# A nanobody against a Francisella death-on-curing family toxin

The target was a type II toxin-antitoxin system death-on-curing family toxin from Francisella.

Target sequence: MILELIKTFSYTWFSLQSYDEQKFPKTDTTSDIDISIKNLYQDLQQLKADLINKKEANPLFAQEKSKGNLESIVNNVFQNVFGQELYPSVEEKSAHLLYFIIKNHPFNDGNKRSGAFAFIWLLQKF

Starting nanobody, numbered sequentially rather than by an antibody scheme: QVQLVETGGGLVQPGGSLRLSCTASGFNFRIMIMTWYRQAPGKQRELVAVITPDGDITNYTDSVRGRFTISRDNTKNMVYLQMNSLKPEDTAVYYCNVLNRNSWGQGTQVTVSS

Folding the sequences together gives this model.
């Protein structure tokens, strides 16, 4: 599990470098979570297209099993309850985004690679 | 159709215990933050407890911390609230829900009195 995640992370990082080195737009407001979810989904679909061109994925990659699965996981990671963030640091948020994608399998395929992508994606926003 | 059915309420003496259950259906339960709310007569509904999808984080309103324990069973689509050391101030209708959802079930009545 961990070694496979490290390998997937390294591969995803190389794909991100060809996709957009540090060109991810920073979110200007933390209250605009819906735009951030849309941006994550769009960037994930671009990764899918690149992997399909390299013959390393198929159309099921990063396809949600049910509409709203990714949104729910992202919303959970950014939640505040009783006046406190559930996951206060960017590191905790990114780690849990990765964890929930891998554990809960929101996609028909590519959950490990999509999780690694989302992890790096979120870290690069800060 | 989201359905949440609360059970386990009743009449109990101060200092007593109750265990509430919530059966969930019609949604992807295992990825949702689940909650218990309560509403005392004449008061606004208030959040009591929260639990993350994998149960790694729980939190409580101050008035119940240390006395109430939220838990979940993702294989049964169940949420629980163990209520210990009950006080008359805990008298309310208790509701389970998905966090930030604004539709409610019937709830379960908890009454703490001598």

All structures and effects on binding here were computed, and none was measured at the bench.

## CDR1 and CDR2

Round 1 combined Arg30Thr, Asp54Asn and Asp56Asn. The original residues only grazed the target: Arg30 at Lys103 and Asn104, Asp54 at Tyr99 and Phe100, and Asp56 at Tyr87 and His96. The set amounted to a large downgrade in predicted binding. No reliable pose emerged. Each mutation removed a charge, which may have mattered, but such faint contacts explained little.

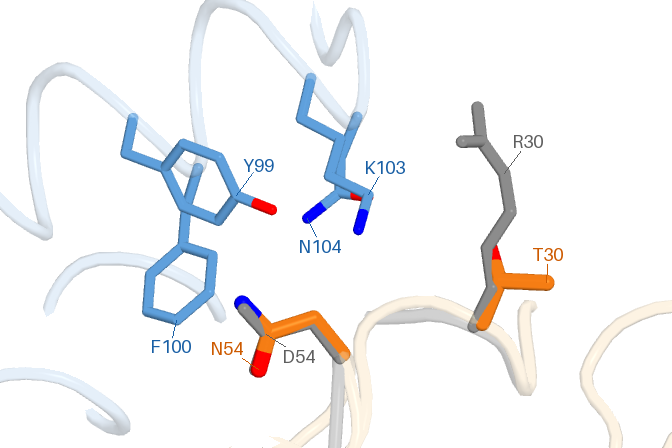
Asp54Asn and Arg30Thr overlaid on the earlier pose near target Tyr99, Phe100, Lys103 and Asn104, with old side chains gray, new ones orange and target residues blue. These views use one predicted model apiece and draw its polar contacts as dashes; the text follows the consensus of the predictions, so the two can differ.

Round 2 made Ile33Val, Val50Leu and Ile57Arg. Ile33 had rested on target Asn76 and Gln79, Val50 on Val81 and Phe82, and Ile57 on Leu86 and Tyr87. The predicted result was a much looser binder than the reference, still the starting design. The complex could not be placed with confidence, perhaps because so much packing changed at once.

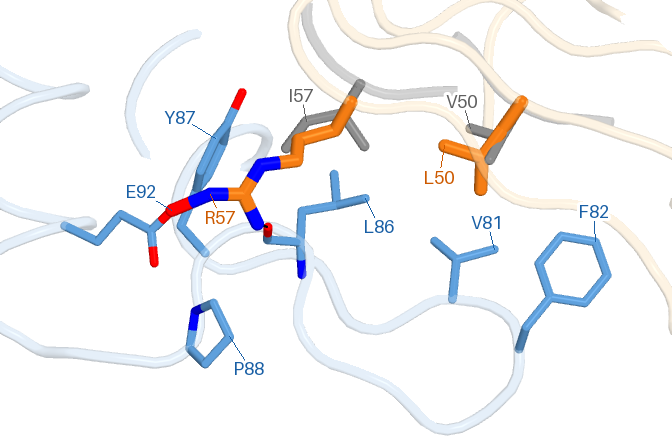
Ile57Arg and Val50Leu near target Val81, Phe82, Leu86 and Tyr87.

Round 3 tested Ile31Leu. Ile31 lay against target Asn69 and Asn104, and its backbone hydrogen-bonded to Asn76. The mutation was annotated as affinity-neutral in the prediction and was not kept. Leucine preserved those interactions and reached target Ile73, while binder Met32 lost target Ser72. The gain and loss may have cancelled.

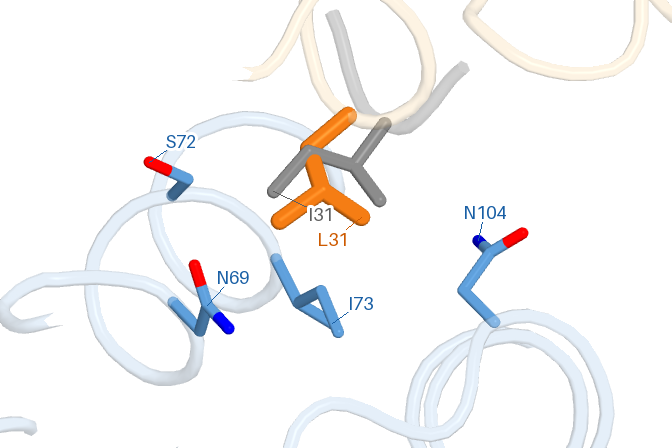
Ile31Leu among target Asn69, Ser72, Ile73 and Asn104.

Round 4 introduced Ile33Asn, Asp56Trp and Ile57Phe. Ile33 had covered target Asn76 and Gln79, Asp56 had brushed Tyr87 and His96, and Ile57 had leaned on Leu86 and Tyr87. This form was predicted to grip far less tightly, and its placement was uncertain. Lost hydrophobic packing at 33 and aromatic crowding in CDR2 were both plausible causes.

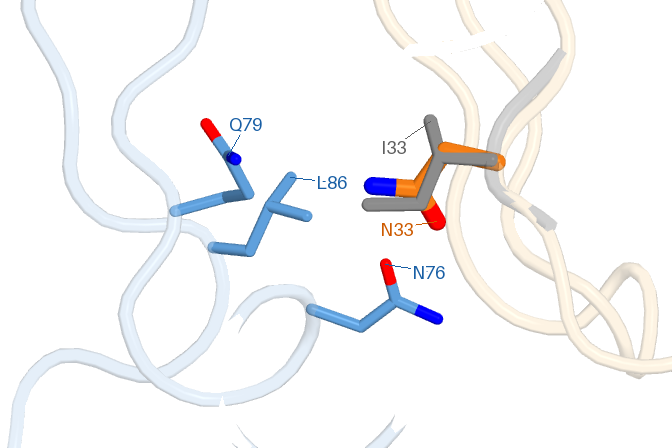
Ile33Asn overlaid on the earlier pose beside target Asn76, Gln79 and Leu86.

## The target's loop and flanking helices

Round 5 changed only Asn59, which sat against target Phe82, to arginine. Modelled in complex, Asn59Arg appeared a much stronger binder and became the reference. Arg59 still lay on Phe82, while binder Val50 lost touch with that ring. Arginine's long chain and flat, charged tip may suit an aromatic surface, although the contacts alone did not explain so large a gain.

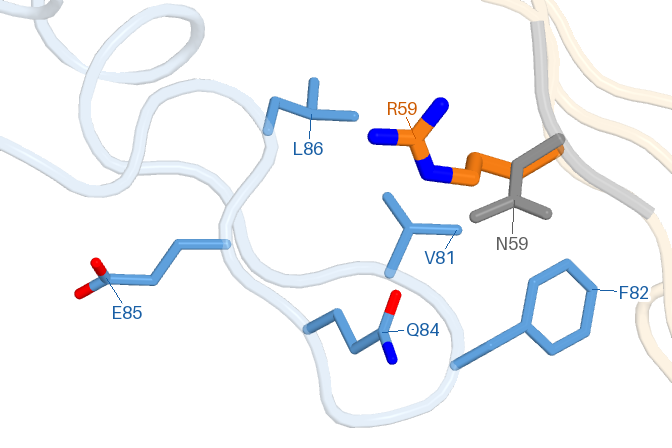
Asn59Arg beside target Val81, Phe82 and Leu86.

Round 6 tried Ile31Phe, Met32Asn and Thr52Met. Ile31 had contacted target Asn69, Asn76 and Asn104, Met32 had rested on Ser72, and Thr52 had skimmed Leu86 and Tyr87. Binding dropped sharply, per the model. Phe31 added target Ile73 and Pro106, and Met52 pressed on Asn76, Leu86 and Tyr87, but Asn32 only grazed Ser72 and Asn76. The extra bulk may have strained the fit despite adding contacts.

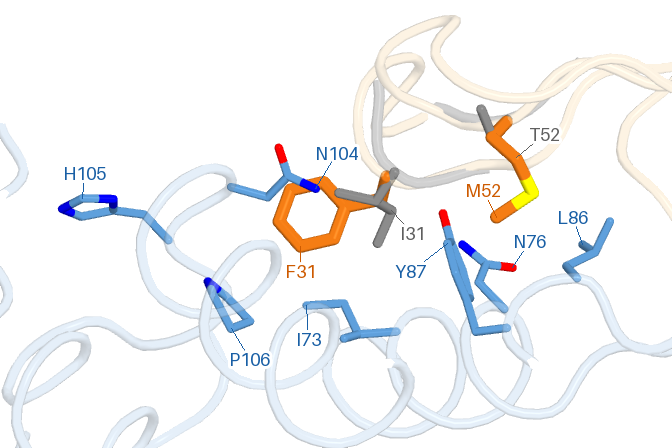
Ile31Phe and Thr52Met with target Ile73, Asn76, Leu86, Tyr87 and Pro106.

Round 7 brought together Ile33Ser, Thr52Leu and Asn100Tyr. Ile33 had lain on target Asn76 and Gln79, while Thr52 lightly touched Leu86 and Tyr87, and Asn100 lightly touched Gln79. The trio was a severe downgrade to predicted binding and gave no trustworthy pose. Serine may have left a gap, or the larger residues may have lacked room.

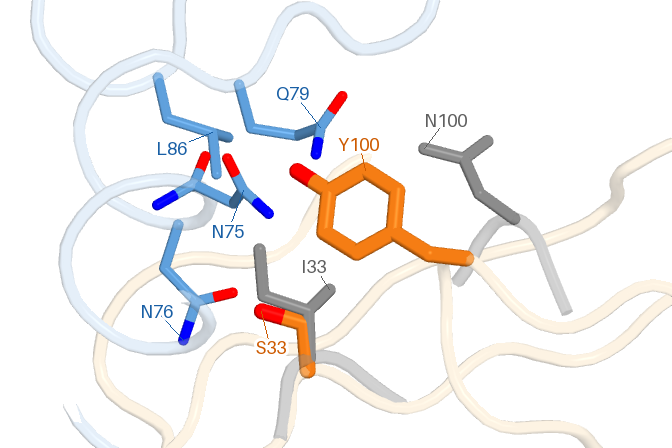
Asn100Tyr and Ile33Ser overlaid on the earlier pose near target Asn76 and Gln79.

Round 8 made Gly55Ala, Asp56Gln and Ile57Lys. Gly55 had no steady partner, Asp56 grazed target Tyr87 and His96, and Ile57 rested on Leu86 and Tyr87. The variant was likely a tighter binder by prediction, and it became the reference. Lys57 kept the packing, hydrogen-bonded to the Leu86 backbone and formed a salt bridge with target Glu92. Ala55 and Gln56 made no lasting contact, but binder Pro53 and Asp54 settled onto target Phe100, with Asp54 also on Tyr99. A better-seated CDR2 may have helped, though no single mutation could be credited.

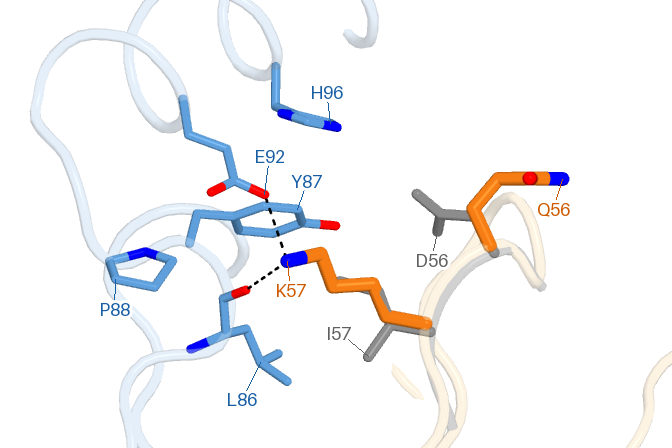
Ile57Lys and Asp56Gln near target Leu86, Tyr87, Glu92 and His96.

## Contacts across the CDRs

Round 9 combined Asp54Lys, Arg59Tyr and Leu99Trp. Asp54 had met target Tyr99 and Phe100, Arg59 had met Phe82 and Leu86, and Leu99 had met Gln79. The computed annotation was strongly affinity-reducing, with no dependable pose. Losing Arg59, reversing a charge near target Lys103 and adding a bulky ring could each have contributed.

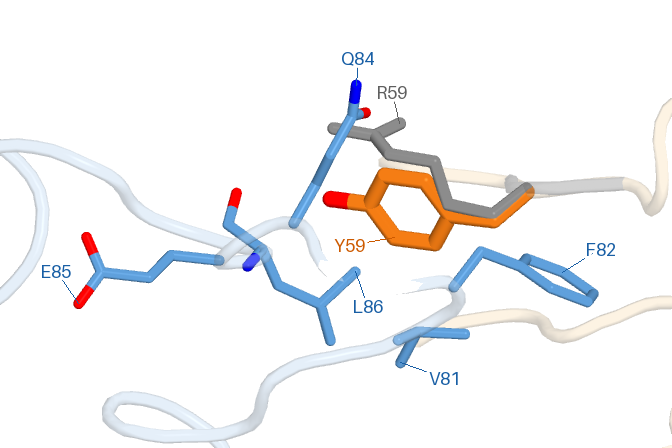
Arg59Tyr overlaid on the earlier pose beside target Val81, Phe82 and Leu86.

Round 10 tested Ile31Pro, Ile33Val and Pro53Thr. Ile31 had touched target Asn69 and Asn104 and bonded through its backbone to Asn76, Ile33 had covered Asn76 and Gln79, and Pro53 had sat on Phe100. This form was expected to hold the target far less tightly. No convincing complex formed. Proline restricts the backbone and has no amide hydrogen, so adding one and removing another may have reshaped both loops.

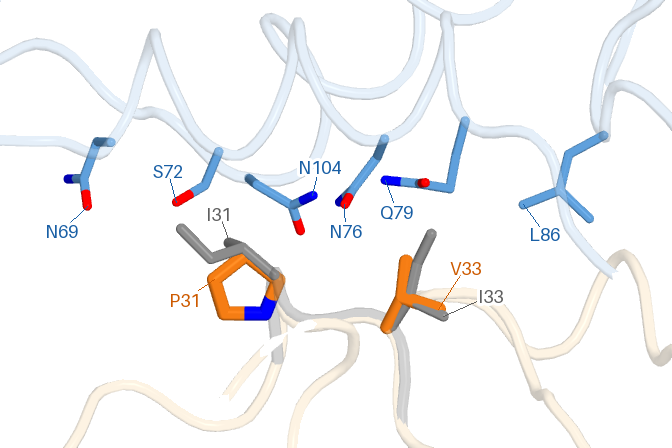
Ile31Pro and Ile33Val overlaid on the earlier pose near target Asn69, Asn76, Gln79 and Asn104.

Round 11 introduced Arg30Ala, Thr52Ser and Arg59Glu. Arg30 had brushed target Asn104, Thr52 had rested on Leu86, and Arg59 on Phe82 and Leu86. In the modelled complex, the variant seemed a weaker binder. Ala30 still brushed Asn104, Ser52 only skimmed Tyr87, and Glu59 lay on Val81 and Phe82. Lost packing on Leu86, or a negative charge near target Glu85, may have been responsible.

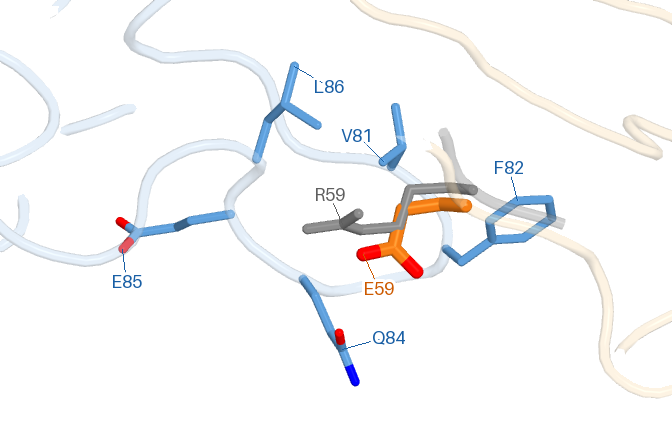
Arg59Glu near target Val81, Phe82, Glu85 and Leu86.

Round 12 tried Ile33Val, Leu99Phe and Asn100Gln. All the original residues touched target Gln79, Asn100 only faintly, and Ile33 also met Asn76. Predicted binding fell steeply. Val33 kept Asn76 but lost Gln79, Phe99 lay on Gln79 and Val81, and Gln100 stayed marginal. The shorter valine may have mattered, but it was never tested alone.

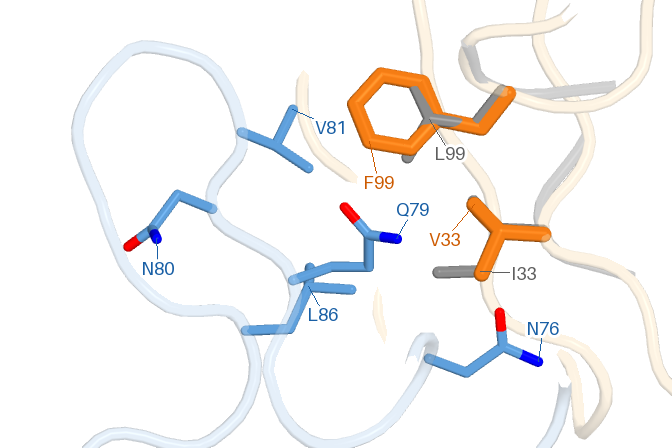
Leu99Phe and Ile33Val beside target Asn76, Gln79 and Val81.

## Side chains facing target Leu86 and Ser72

Round 13 tested Lys57Leu. Lys57 had lain on target Leu86 and Tyr87, bonded to the Leu86 backbone and paired with Glu92. The mutation came out as neutral for predicted binding, and lysine stayed. Leu57 kept only the packing, while binder Arg59 left Leu86 and binder Asn28 gained a hydrogen bond to target Asn69. The salt bridge thus seemed dispensable, which cautioned against crediting it for round 8.

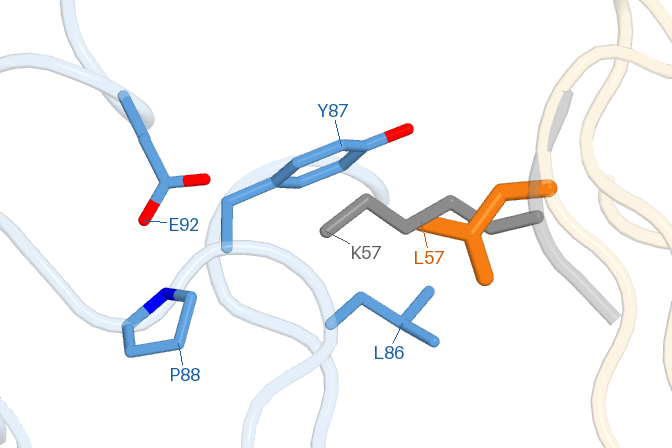
Lys57Leu with target Leu86, Tyr87 and Glu92.

Round 14 made Met32Lys, replacing a side chain that rested on target Ser72. The prediction was neither tighter nor looser than the reference, so methionine remained. Lys32 hydrogen-bonded to Ser72, and binder Asn28 again bonded to target Asn69. The small, polar serine apparently accepted either packing or a hydrogen bond.

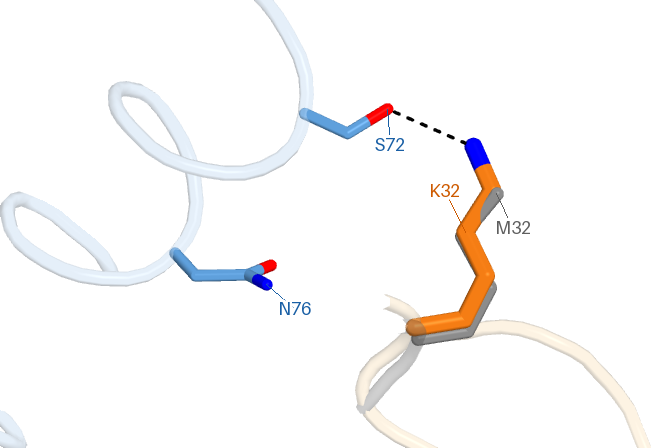
Met32Lys beside target Ser72 and Asn76.

Round 15 tested Thr52Ile, where threonine had sat against target Leu86. The model marked it as affinity-reducing. Ile52 still met Leu86, but binder Pro53 and Asp54 lost target Phe100, and binder Lys57 lost target Tyr87. New contacts from Asn28 to target Asn69 and from Asp54 to target Lys103 did not compensate. Threonine's size or hydroxyl may have helped position CDR2.

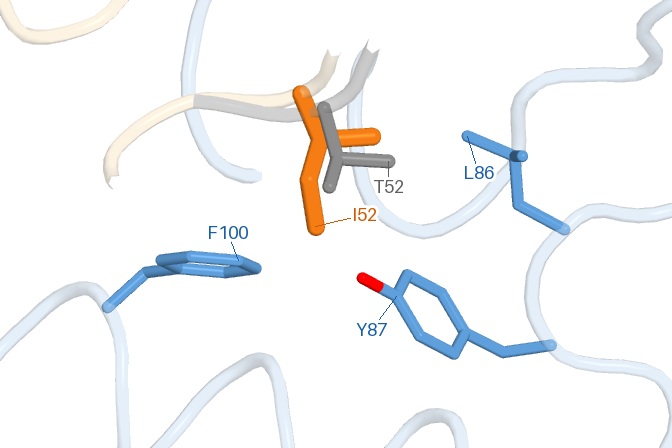
Thr52Ile near target Leu86, Tyr87 and Phe100.

## The target's helical face

Round 16 combined Asn28Ser, Asp54Glu and Leu99Ile. Asn28 had grazed target Asn69, Asp54 had lain on Tyr99 and Phe100, and Leu99 on Gln79. This form was predicted to grip more tightly and became the reference. Ser28 hydrogen-bonded to Asn69, Glu54 lay on Tyr99 and Lys103, and Ile99 kept Gln79. Binder Gln56 now hydrogen-bonded to target Tyr87 and His96, although Arg59 left target Leu86. The added polar pairing may have helped, but the mutations' shares were unresolved.

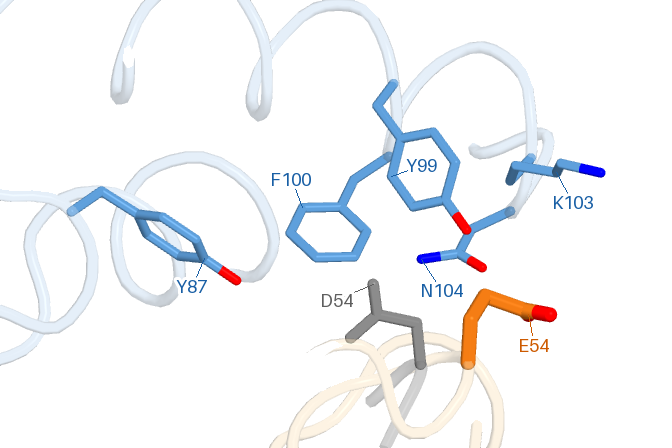
Asp54Glu near target Tyr99, Phe100 and Lys103.

Round 17 changed only Ile33, which covered target Asn76 and Gln79, to histidine. Modelled with the target, Ile33His appeared a far weaker binder. His33 kept Asn76 but left Gln79, reaching Phe100 and hydrogen-bonding to Tyr87. Binder Ile31 lost target Asn69 and its backbone bond to Asn76, and Met32 lost target Ser72. Isoleucine's particular fit probably kept CDR1 seated, consistent with the poor predictions for every variant that replaced it.

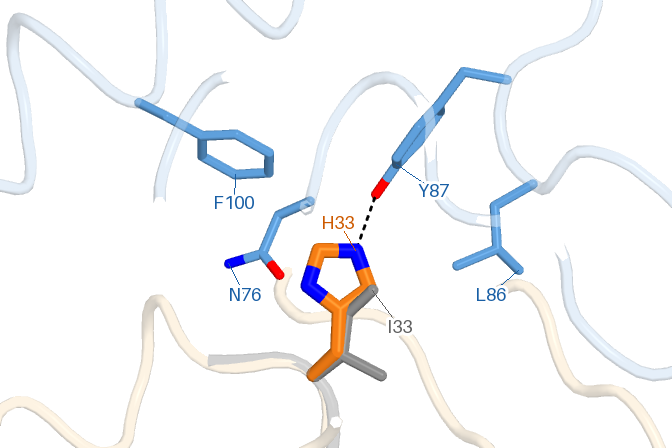
Ile33His near target Asn76, Leu86, Tyr87 and Phe100, with the old binder overlaid on the new pose.

Round 18 tried Arg30Gln, Ile31Tyr and Arg59Trp. Arg30 had brushed target Lys103 and Asn104, Ile31 had contacted Asn69, Asn76 and Asn104, and Arg59 had rested on Val81 and Phe82. Computed binding dropped heavily, leaving no credible pose. The large rings may have fitted poorly, or losing the arginines may have hurt.

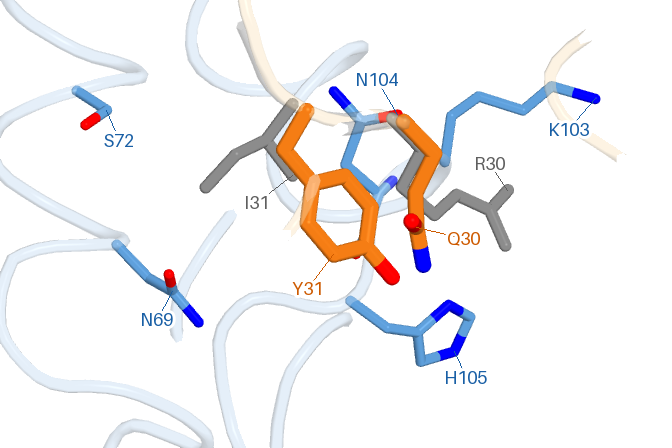
Ile31Tyr and Arg30Gln overlaid on the earlier pose near target Asn69, Lys103 and Asn104.

## What the target wants

The best design came from round 16 and carried Asn28Ser, Asp54Glu, Gly55Ala, Asp56Gln, Ile57Lys, Asn59Arg and Leu99Ile. It was predicted to bind far better than the start, with a confidently modelled interface.

Final sequence: QVQLVETGGGLVQPGGSLRLSCTASGFSFRIMIMTWYRQAPGKQRELVAVITPEAQKTRYTDSVRGRFTISRDNTKNMVYLQMNSLKPEDTAVYYCNVINRNSWGQGTQVTVSS

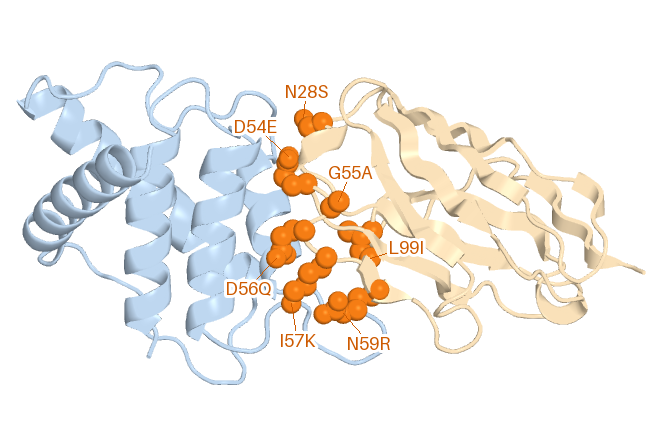
The final complex, with the target pale blue, the binder pale orange and side chains differing from the start as orange spheres.

The predictions favored Arg59 on target Val81 and Phe82, the clearest gain from a single mutation, with binder Leu47, Val50 and Thr61 completing that patch. In CDR1 they favored Ile33 on target Asn76 and Gln79, and isoleucine or leucine at 31 with its backbone bond to Asn76. Methionine or lysine served at 32, and lysine or leucine at 57.

Other preferences rested on combined mutations: Ser28 bonding to target Asn69, an acidic residue at 54 near target Tyr99 and Lys103, Gln56 bonding to target Tyr87 and His96, and an aliphatic residue at 99 against target Gln79. Binder Pro53 on target Phe100 and binder Asn100 bonding to target Gln79 were retained from the start.

The predictions argued against replacing Ile33, Thr52 or Arg59. Aromatic residues at binder positions 31, 56, 57, 59, 99 and 100 also warranted caution, as did replacing Arg30, although these changes appeared only alongside other mutations.